Edits to a nanobody designed against XisI

The target was the XisI protein from an unclassified Limnothrix.

Target sequence: MAGDVNFRQAIQTVFQRYVGLARTDRGVELIAVCDGETGNYLLMNVGWSGRDRIHSVVVHLRAIGEQIRVEWNGTDTLIDDLIELGLREEDFVPASARSPLSAIAG

Starting nanobody, numbered sequentially along the chain: QVKLEESGGGLVQAGGSLRLSCAASGSTKSIYNYGWFRQAPGKEREFVADIKSFDLLAYYADSVKGRFTIYRDNYKNTVYLQMNSLKPEDTAVYYCNAIRSRDGEDYWGQGTQVTVSS

All structures and binding changes here were predicted by computer, not measured.

The first variant changed Leu57 to Met, Arg100 to Met, Ser101 to Phe and Gly104 to Glu, and computed binding went down sharply. The model could not place it confidently on the target. In the starting design, Ser101 in CDR3 had rested against the target's Tyr18 and Thr77 and hydrogen-bonded to its Asp81. A phenyl ring is much bulkier and cannot make that bond, a plausible contributor to the loss.

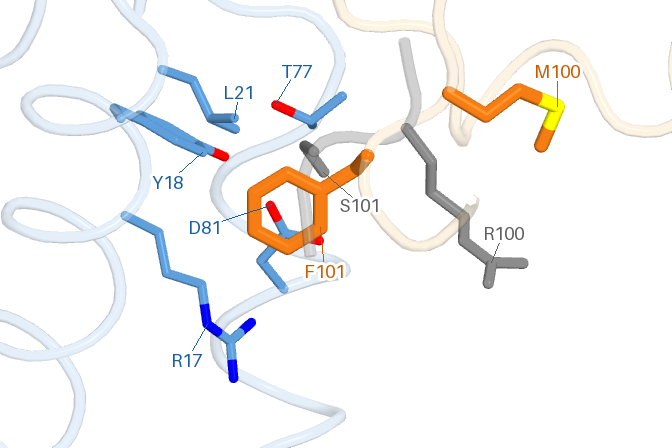
Ser101 to Phe and Arg100 to Met near the target's Tyr18, Leu21 and Asp81, with old side chains gray, new ones orange and target residues blue. In every panel, a dashed line is a polar contact in that particular model; the description keeps to bonds found in a majority of the models.

Changing Lys29 to Arg, Tyr32 to Phe, Leu57 to Pro and Gly104 to Ile left computed binding about level, and the starting design was retained. In CDR1, Arg29 formed a salt bridge with the target's Asp80, while Phe32 stayed against its Tyr18 and Leu21 but lacked tyrosine's hydrogen bond to the Tyr18 backbone. Pro57 kept contact with the target's Ile54 but not Asn45. Gains and losses may have cancelled.

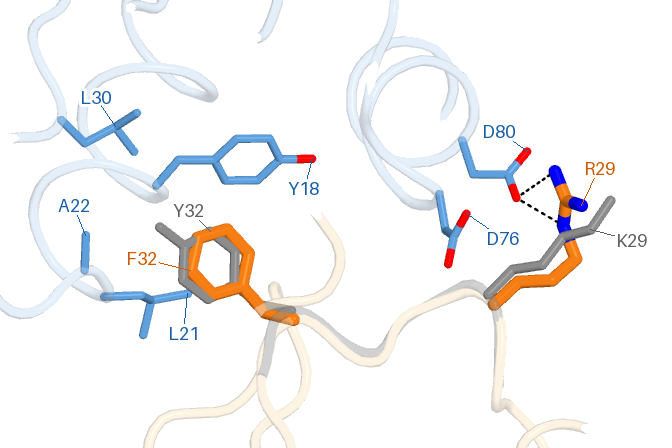
Tyr32 to Phe and Lys29 to Arg, with the target's Tyr18, Leu21, Asp76 and Asp80.

Lys29 to Arg, Tyr32 to Phe and Leu57 to Pro, this time with Tyr59 to Leu, were predicted to boost binding, and this variant became the best design so far. In CDR2, Tyr59 had lain against the target's Arg26, whereas Leu59 lay along its Arg23, Thr24 and Asp25. Phe32 also reached the target's Ala22, though Arg29 and Pro57 made little contact. The contrast with the previous variant suggested a benefit from Leu59, from keeping Gly104, or both.

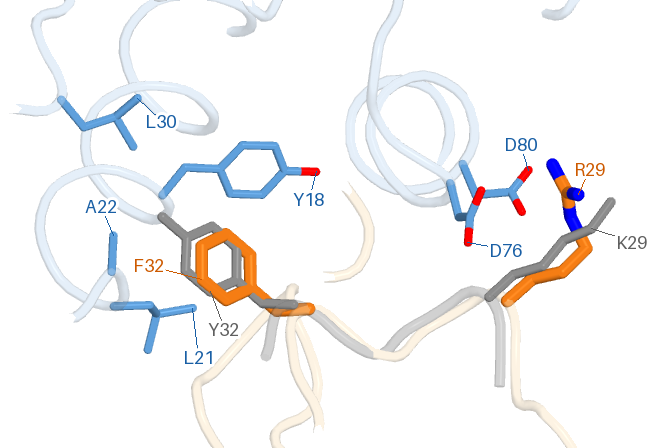
Tyr32 to Phe and Lys29 to Arg beside the target's Tyr18, Leu21, Ala22 and Asp80.

Leu59 to Ile together with Ser101 to Lys was computed to be strongly unfavorable. No reliable complex emerged. Lysine might have been expected to suit the target's acidic Asp81, but it is probably too long for serine's place beside Thr77. Isoleucine, which branches nearer the backbone than leucine, may also have fitted the target's Arg23 to Asp25 loop poorly.

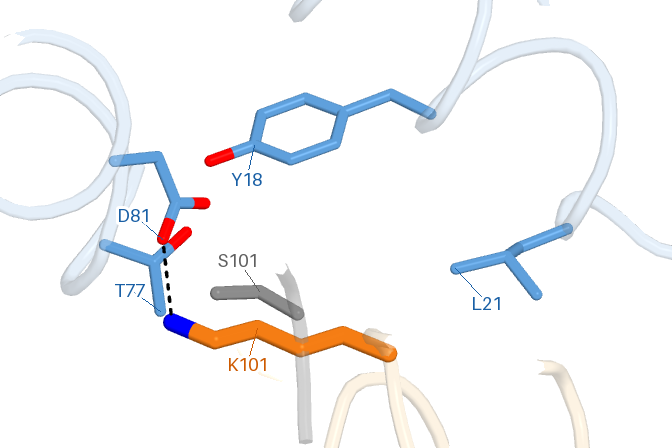
Ser101 to Lys among the target's Tyr18, Leu21, Thr77 and Asp81.

A variant with Ser30 to Ala, Ile31 to Tyr, Leu56 to Ile and Arg102 to Leu was far less likely to bind, by the model. Its position on the target was uncertain. Ser30 and Ile31 had only grazed the target's Thr77, Leu56 had touched its Asn45, and Arg102 had made a backbone hydrogen bond with its Arg17. Leucine removed a positive charge near the target's Glu84, but the cause could not be singled out.

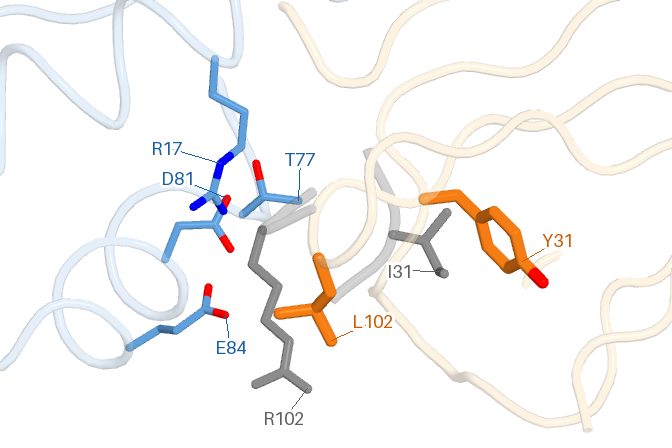
Arg102 to Leu and Ile31 to Tyr, with the target's Arg17, Thr77, Asp81 and Glu84.

Computed binding went down with Phe32 to Val and Lys52 to Tyr. Valine touched the target's Tyr18 and Thr77 but gave up Leu21 and Ala22, suggesting that it was too small to cover this nonpolar patch. Tyr52 preserved lysine's hydrogen bond to the backbone of the target's Arg23 and touched Ala22. In CDR3, Ser101 lost contact with the target's Thr77, and Arg102 lost its bond to Arg17.

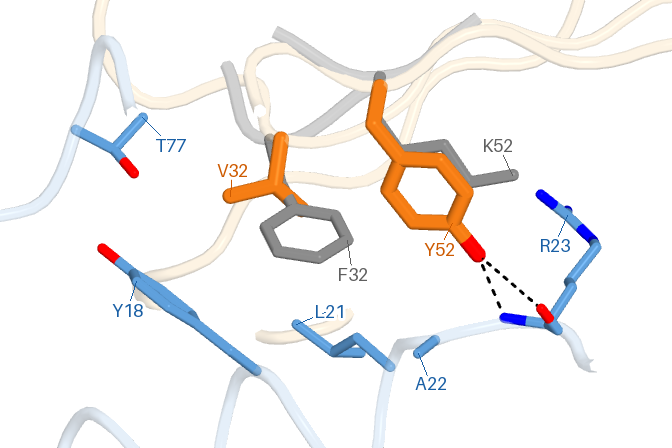
Phe32 to Val and Lys52 to Tyr near the target's Tyr18, Leu21, Ala22 and Arg23.

Arg29 to Gly, Lys52 to Arg, Phe54 to Ile and Asp55 to Gln were together predicted to diminish binding greatly. Arg52 lost the hydrogen bond to the target's Arg23 backbone, and Gln55 lost the backbone bond with its Asn45. Ile54 still met the target's Val58 and Thr75 but fell short of Leu30. A new hydrogen bond from Ser53 to the target's Asp76 apparently did not offset this loosening of CDR2.

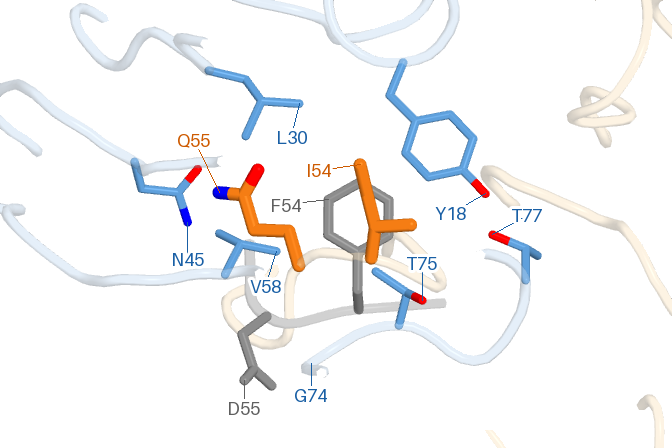
Phe54 to Ile and Asp55 to Gln, with the target's Leu30, Asn45, Val58 and Thr75.

The combination of Ile31 to Trp, Phe32 to Ser, Asp50 to Tyr and Ser53 to Asp was predicted to be very harmful. The model found no convincing way to dock it. The edits removed the ring covering the target's Tyr18 and Leu21 and the acid that had formed a salt bridge with its Arg23. Asp53 also put a negative charge where serine had touched the target's Asp76, probably inviting repulsion.

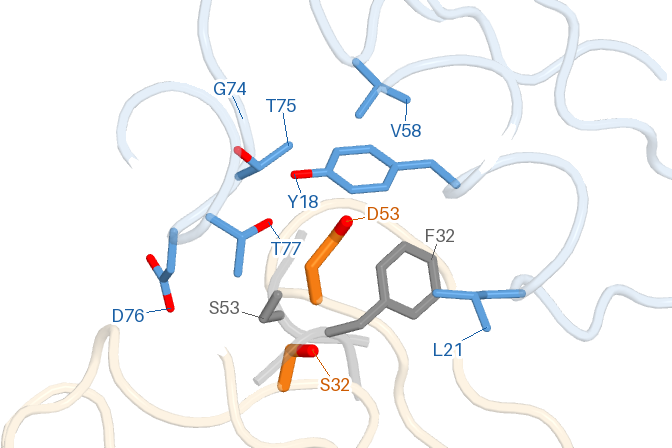
Phe32 to Ser and Ser53 to Asp, laid onto the earlier design's pose near the target's Tyr18, Leu21 and Asp76.

With Ile31 to Arg and Ser101 to Ala, computed binding fell steeply. The binding arrangement could not be predicted with confidence. Alanine is small but lacks the hydroxyl for bonding to the target's Asp81, so size alone may not be enough at position 101. The long, charged Arg31, replacing a residue that had only brushed the target's Thr77, could also have been responsible.

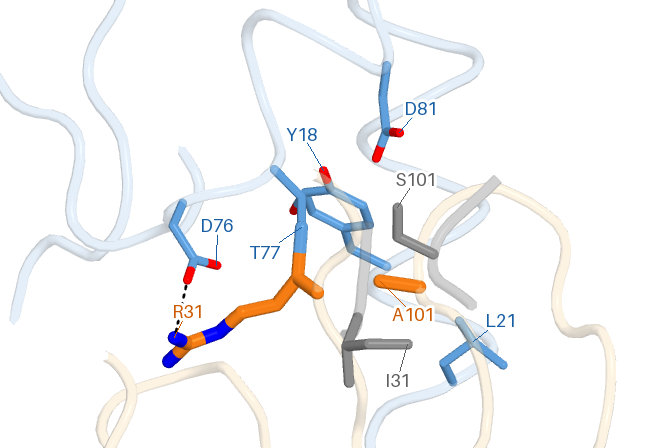
Ser101 to Ala and Ile31 to Arg near the target's Asp76, Thr77 and Asp81.

Ser53 to Thr with Phe54 to Arg was computed to be favorable, and both edits entered the best design so far. Arg54 traded the ring's contacts with the target's Leu30 and Val58 for a salt bridge with Asp76 and hydrogen bonds to the Asn73 and Thr75 backbones. An acidic loop with accessible backbone oxygens is a natural partner for arginine. Thr53 settled against the target's Thr75, while the binder's Asp55 gained contact with Val58 and a hydrogen bond to Trp72.

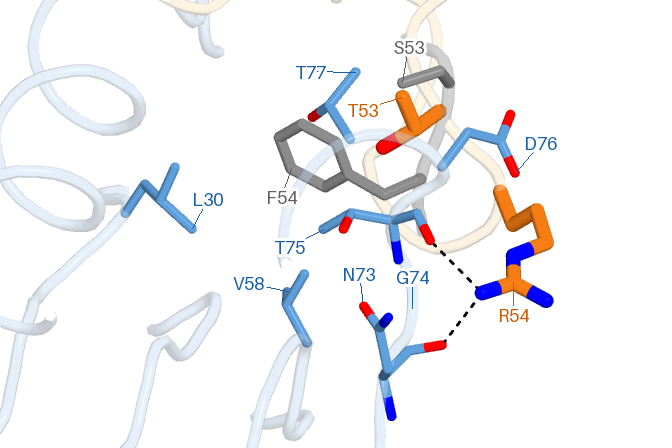
Phe54 to Arg and Ser53 to Thr beside the target's Asn73, Gly74, Thr75 and Asp76.

Computed binding went up with Arg54 to Phe, Leu56 to Met and Ala58 to Pro, which were all carried forward. Phe54 gave up arginine's polar bonds and returned to the target's Leu30, Val58 and Thr75. Leu56 had touched the target's Leu30 and Val58, whereas the flexible Met56 lay across Val28, Glu29, Leu30 and Asn45. Pro57 now met the target's Val28, Ser49 and Ile54. Pro58 made no lasting contact but may have stiffened the loop. Broader packing on the target's strands probably outweighed the lost bonds, so this did not establish phenylalanine alone as preferable to arginine.

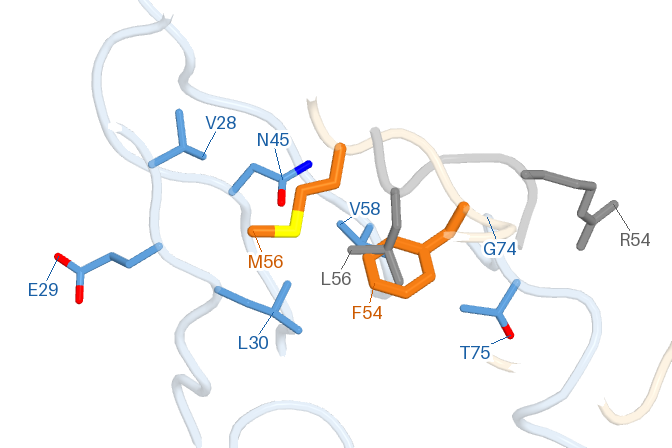
Arg54 to Phe and Leu56 to Met against the target's Val28, Glu29, Leu30, Asn45 and Val58.

The next variant, with Arg29 to Phe, Asp50 to Asn, Pro57 to Ala and Arg100 to Gln, was much less likely to bind, by the model. It gave no dependable structure for the complex. Arg29 had by then been forming a salt bridge with the target's Asp76, and Asp50 had sat against its Arg23. Both charges were removed, along with the proline ring resting on the target's Val28, Ser49 and Ile54.

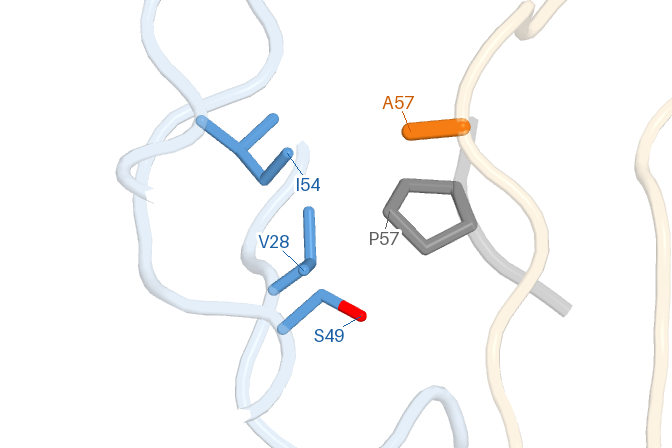
Pro57 to Ala, with the target's Val28, Ser49 and Ile54.

Thr53 to Ile, Pro57 to Ser and Arg100 to Trp were predicted to be severely harmful. The model was unsure where this variant would sit. Thr53 and Arg100 had made only glancing contact with the target, so their old contacts explained little. Replacing Pro57 with a small polar residue may have weakened packing on the target's Val28 and Ile54, though the starting design had accommodated leucine there.

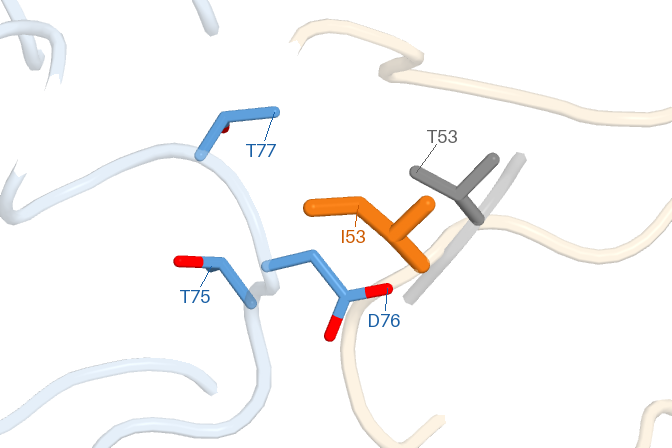
Thr53 to Ile near the target's Thr75, Asp76 and Thr77.

A large drop in computed binding followed Phe32 to Ile, Asp55 to Tyr and Gly104 to Asp. Ile32 held the target's Tyr18 and Leu21 but missed Ala22, as valine had. Tyr55 kept the backbone bond with the target's Asn45, and Asp104 found no steady partner. Lys52 and Arg102 lost their hydrogen bonds to the target's Arg23 and Arg17, which perhaps mattered more than new contacts such as Arg29's salt bridge with the target's Asp80.

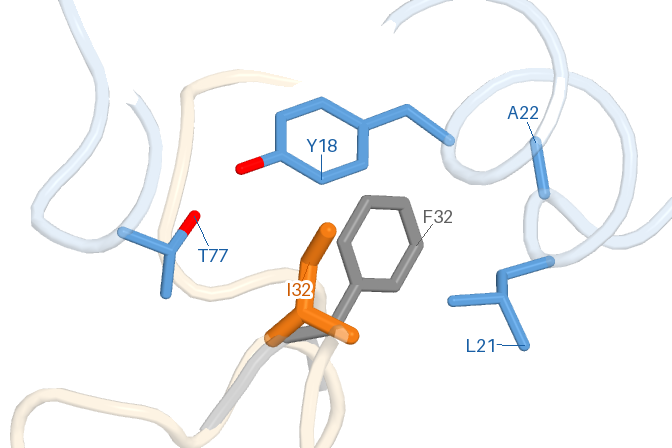
Phe32 to Ile among the target's Tyr18, Leu21, Ala22 and Thr77.

Lys52 to Glu and Arg102 to Tyr were computed to be highly unfavorable. Both positions kept their hydrogen bonds, to the target's Arg23 and Arg17 respectively, but Tyr102 merely leaned on the target's Glu84, where arginine had made a salt bridge. Glu52 reversed a charge close to the binder's own Asp50. These charge changes may explain the decline, along with lost packing by Met56, Leu59 and Ser101.

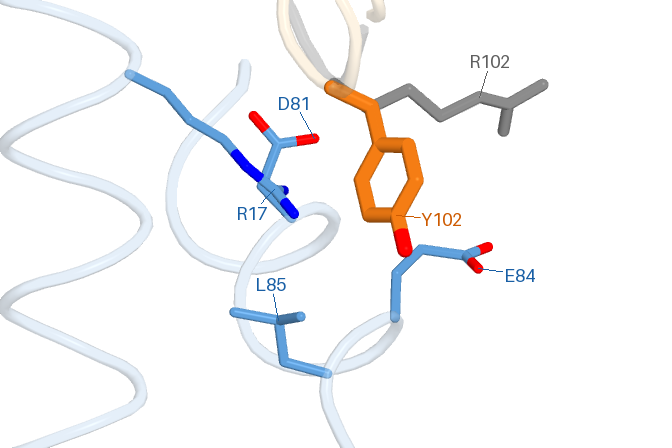
Arg102 to Tyr, with the target's Arg17, Asp81, Glu84 and Leu85.

Changing Phe32 to Tyr, Lys52 to Gln and Asp103 to Trp was predicted to diminish binding substantially. No trustworthy placement was found. Tyrosine at position 32 had fitted the target's Tyr18 and Leu21 in the starting design, so suspicion fell more on losing Lys52 beside the target's Arg23, or on swapping an acid near its Arg17 for bulky tryptophan.

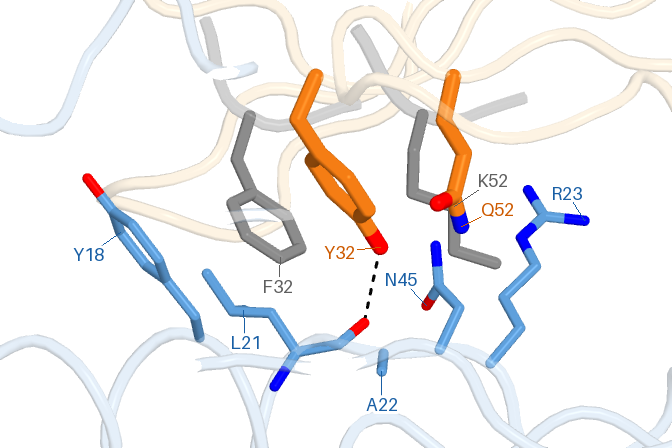
Phe32 to Tyr and Lys52 to Gln near the target's Tyr18, Leu21, Ala22 and Arg23.

Asp50 to Glu, Phe54 to Leu, Asp55 to Pro and Ile99 to Leu lowered computed binding. Like isoleucine earlier, Leu54 touched the target's Val58 and Thr75 without reaching Leu30, and Glu50 only skimmed its Arg23. Pro55 kept the backbone bond with the target's Asn45 and added contact with Val58 and Gly74, while Leu99 stayed on its Leu21. However, Met56 came away from the target's Val28 and Glu29, and Pro57 from its Ser49, suggesting a poorer fit for CDR2.

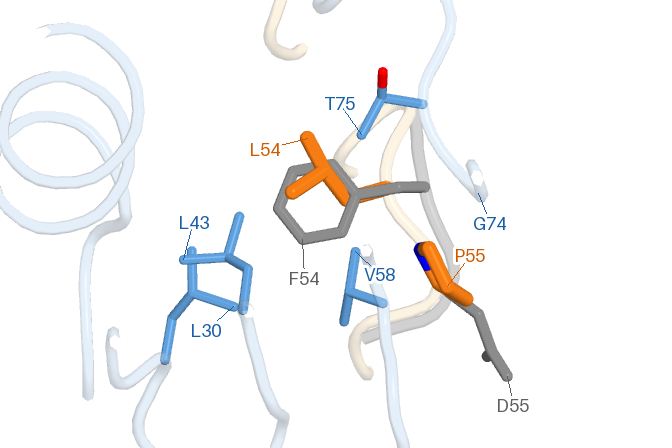
Phe54 to Leu and Asp55 to Pro beside the target's Leu30, Val58, Gly74 and Thr75.

Lys52 to Ser, Ile99 to Glu and Ser101 to Asp made the nanobody far less likely to bind, by the model. The predicted complex was unreliable. Glu99 put a charge where isoleucine had touched the target's nonpolar Leu21, and Asp101 would have faced a like charge on its Asp81. Ser52 was probably too short to reach the target's Arg23 backbone.

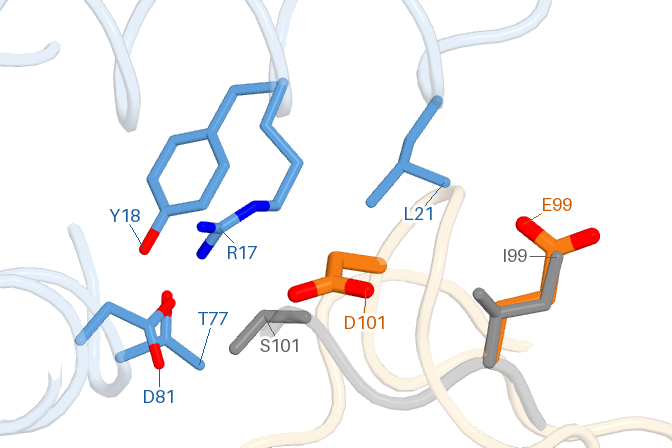
Ser101 to Asp and Ile99 to Glu, laid onto the earlier design's pose near the target's Tyr18, Leu21 and Asp81.

The best design overall was the variant that introduced Met56 and Pro58. It differed from the start by Lys29 to Arg, Tyr32 to Phe, Ser53 to Thr, Leu56 to Met, Leu57 to Pro, Ala58 to Pro and Tyr59 to Leu, with Phe54 restored. Its interface was confidently modelled, and its computed binding was far above that of the starting design.

Final sequence: QVKLEESGGGLVQAGGSLRLSCAASGSTRSIFNYGWFRQAPGKEREFVADIKTFDMPPLYADSVKGRFTIYRDNYKNTVYLQMNSLKPEDTAVYYCNAIRSRDGEDYWGQGTQVTVSS

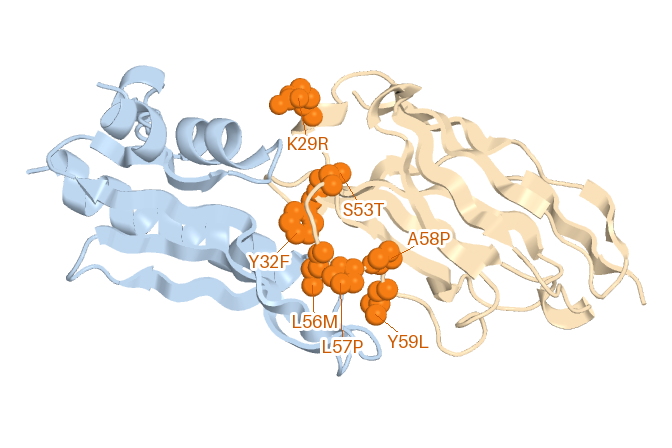
The whole final complex, with the target pale blue, the binder pale orange and side chains that differ from the start as orange spheres.

Although every edit was tested alongside others, the predictions favored nonpolar coverage of two areas of the target. Its Tyr18, Leu21 and Ala22 suited an aromatic ring at binder position 32, supported by Ile99. Its strands around Val28, Leu30, Ile54 and Val58 suited the binder's Phe54, Met56 and Pro57, with Arg54 an alternative that engaged the target's Asp76 loop. Along the target's Arg23 to Asp25 loop, the model favored the binder's Asp50, Lys52 and Leu59. The target's acids were matched by Arg29 at Asp76, the small hydroxyl side chain of Ser101 at Asp81, and Arg102 at Glu84. The predictions argued against replacing Ser101 or Lys52, putting smaller aliphatic residues at binder positions 32 or 54, removing the charge at 102, or placing acids opposite the target's Asp76 and Asp81.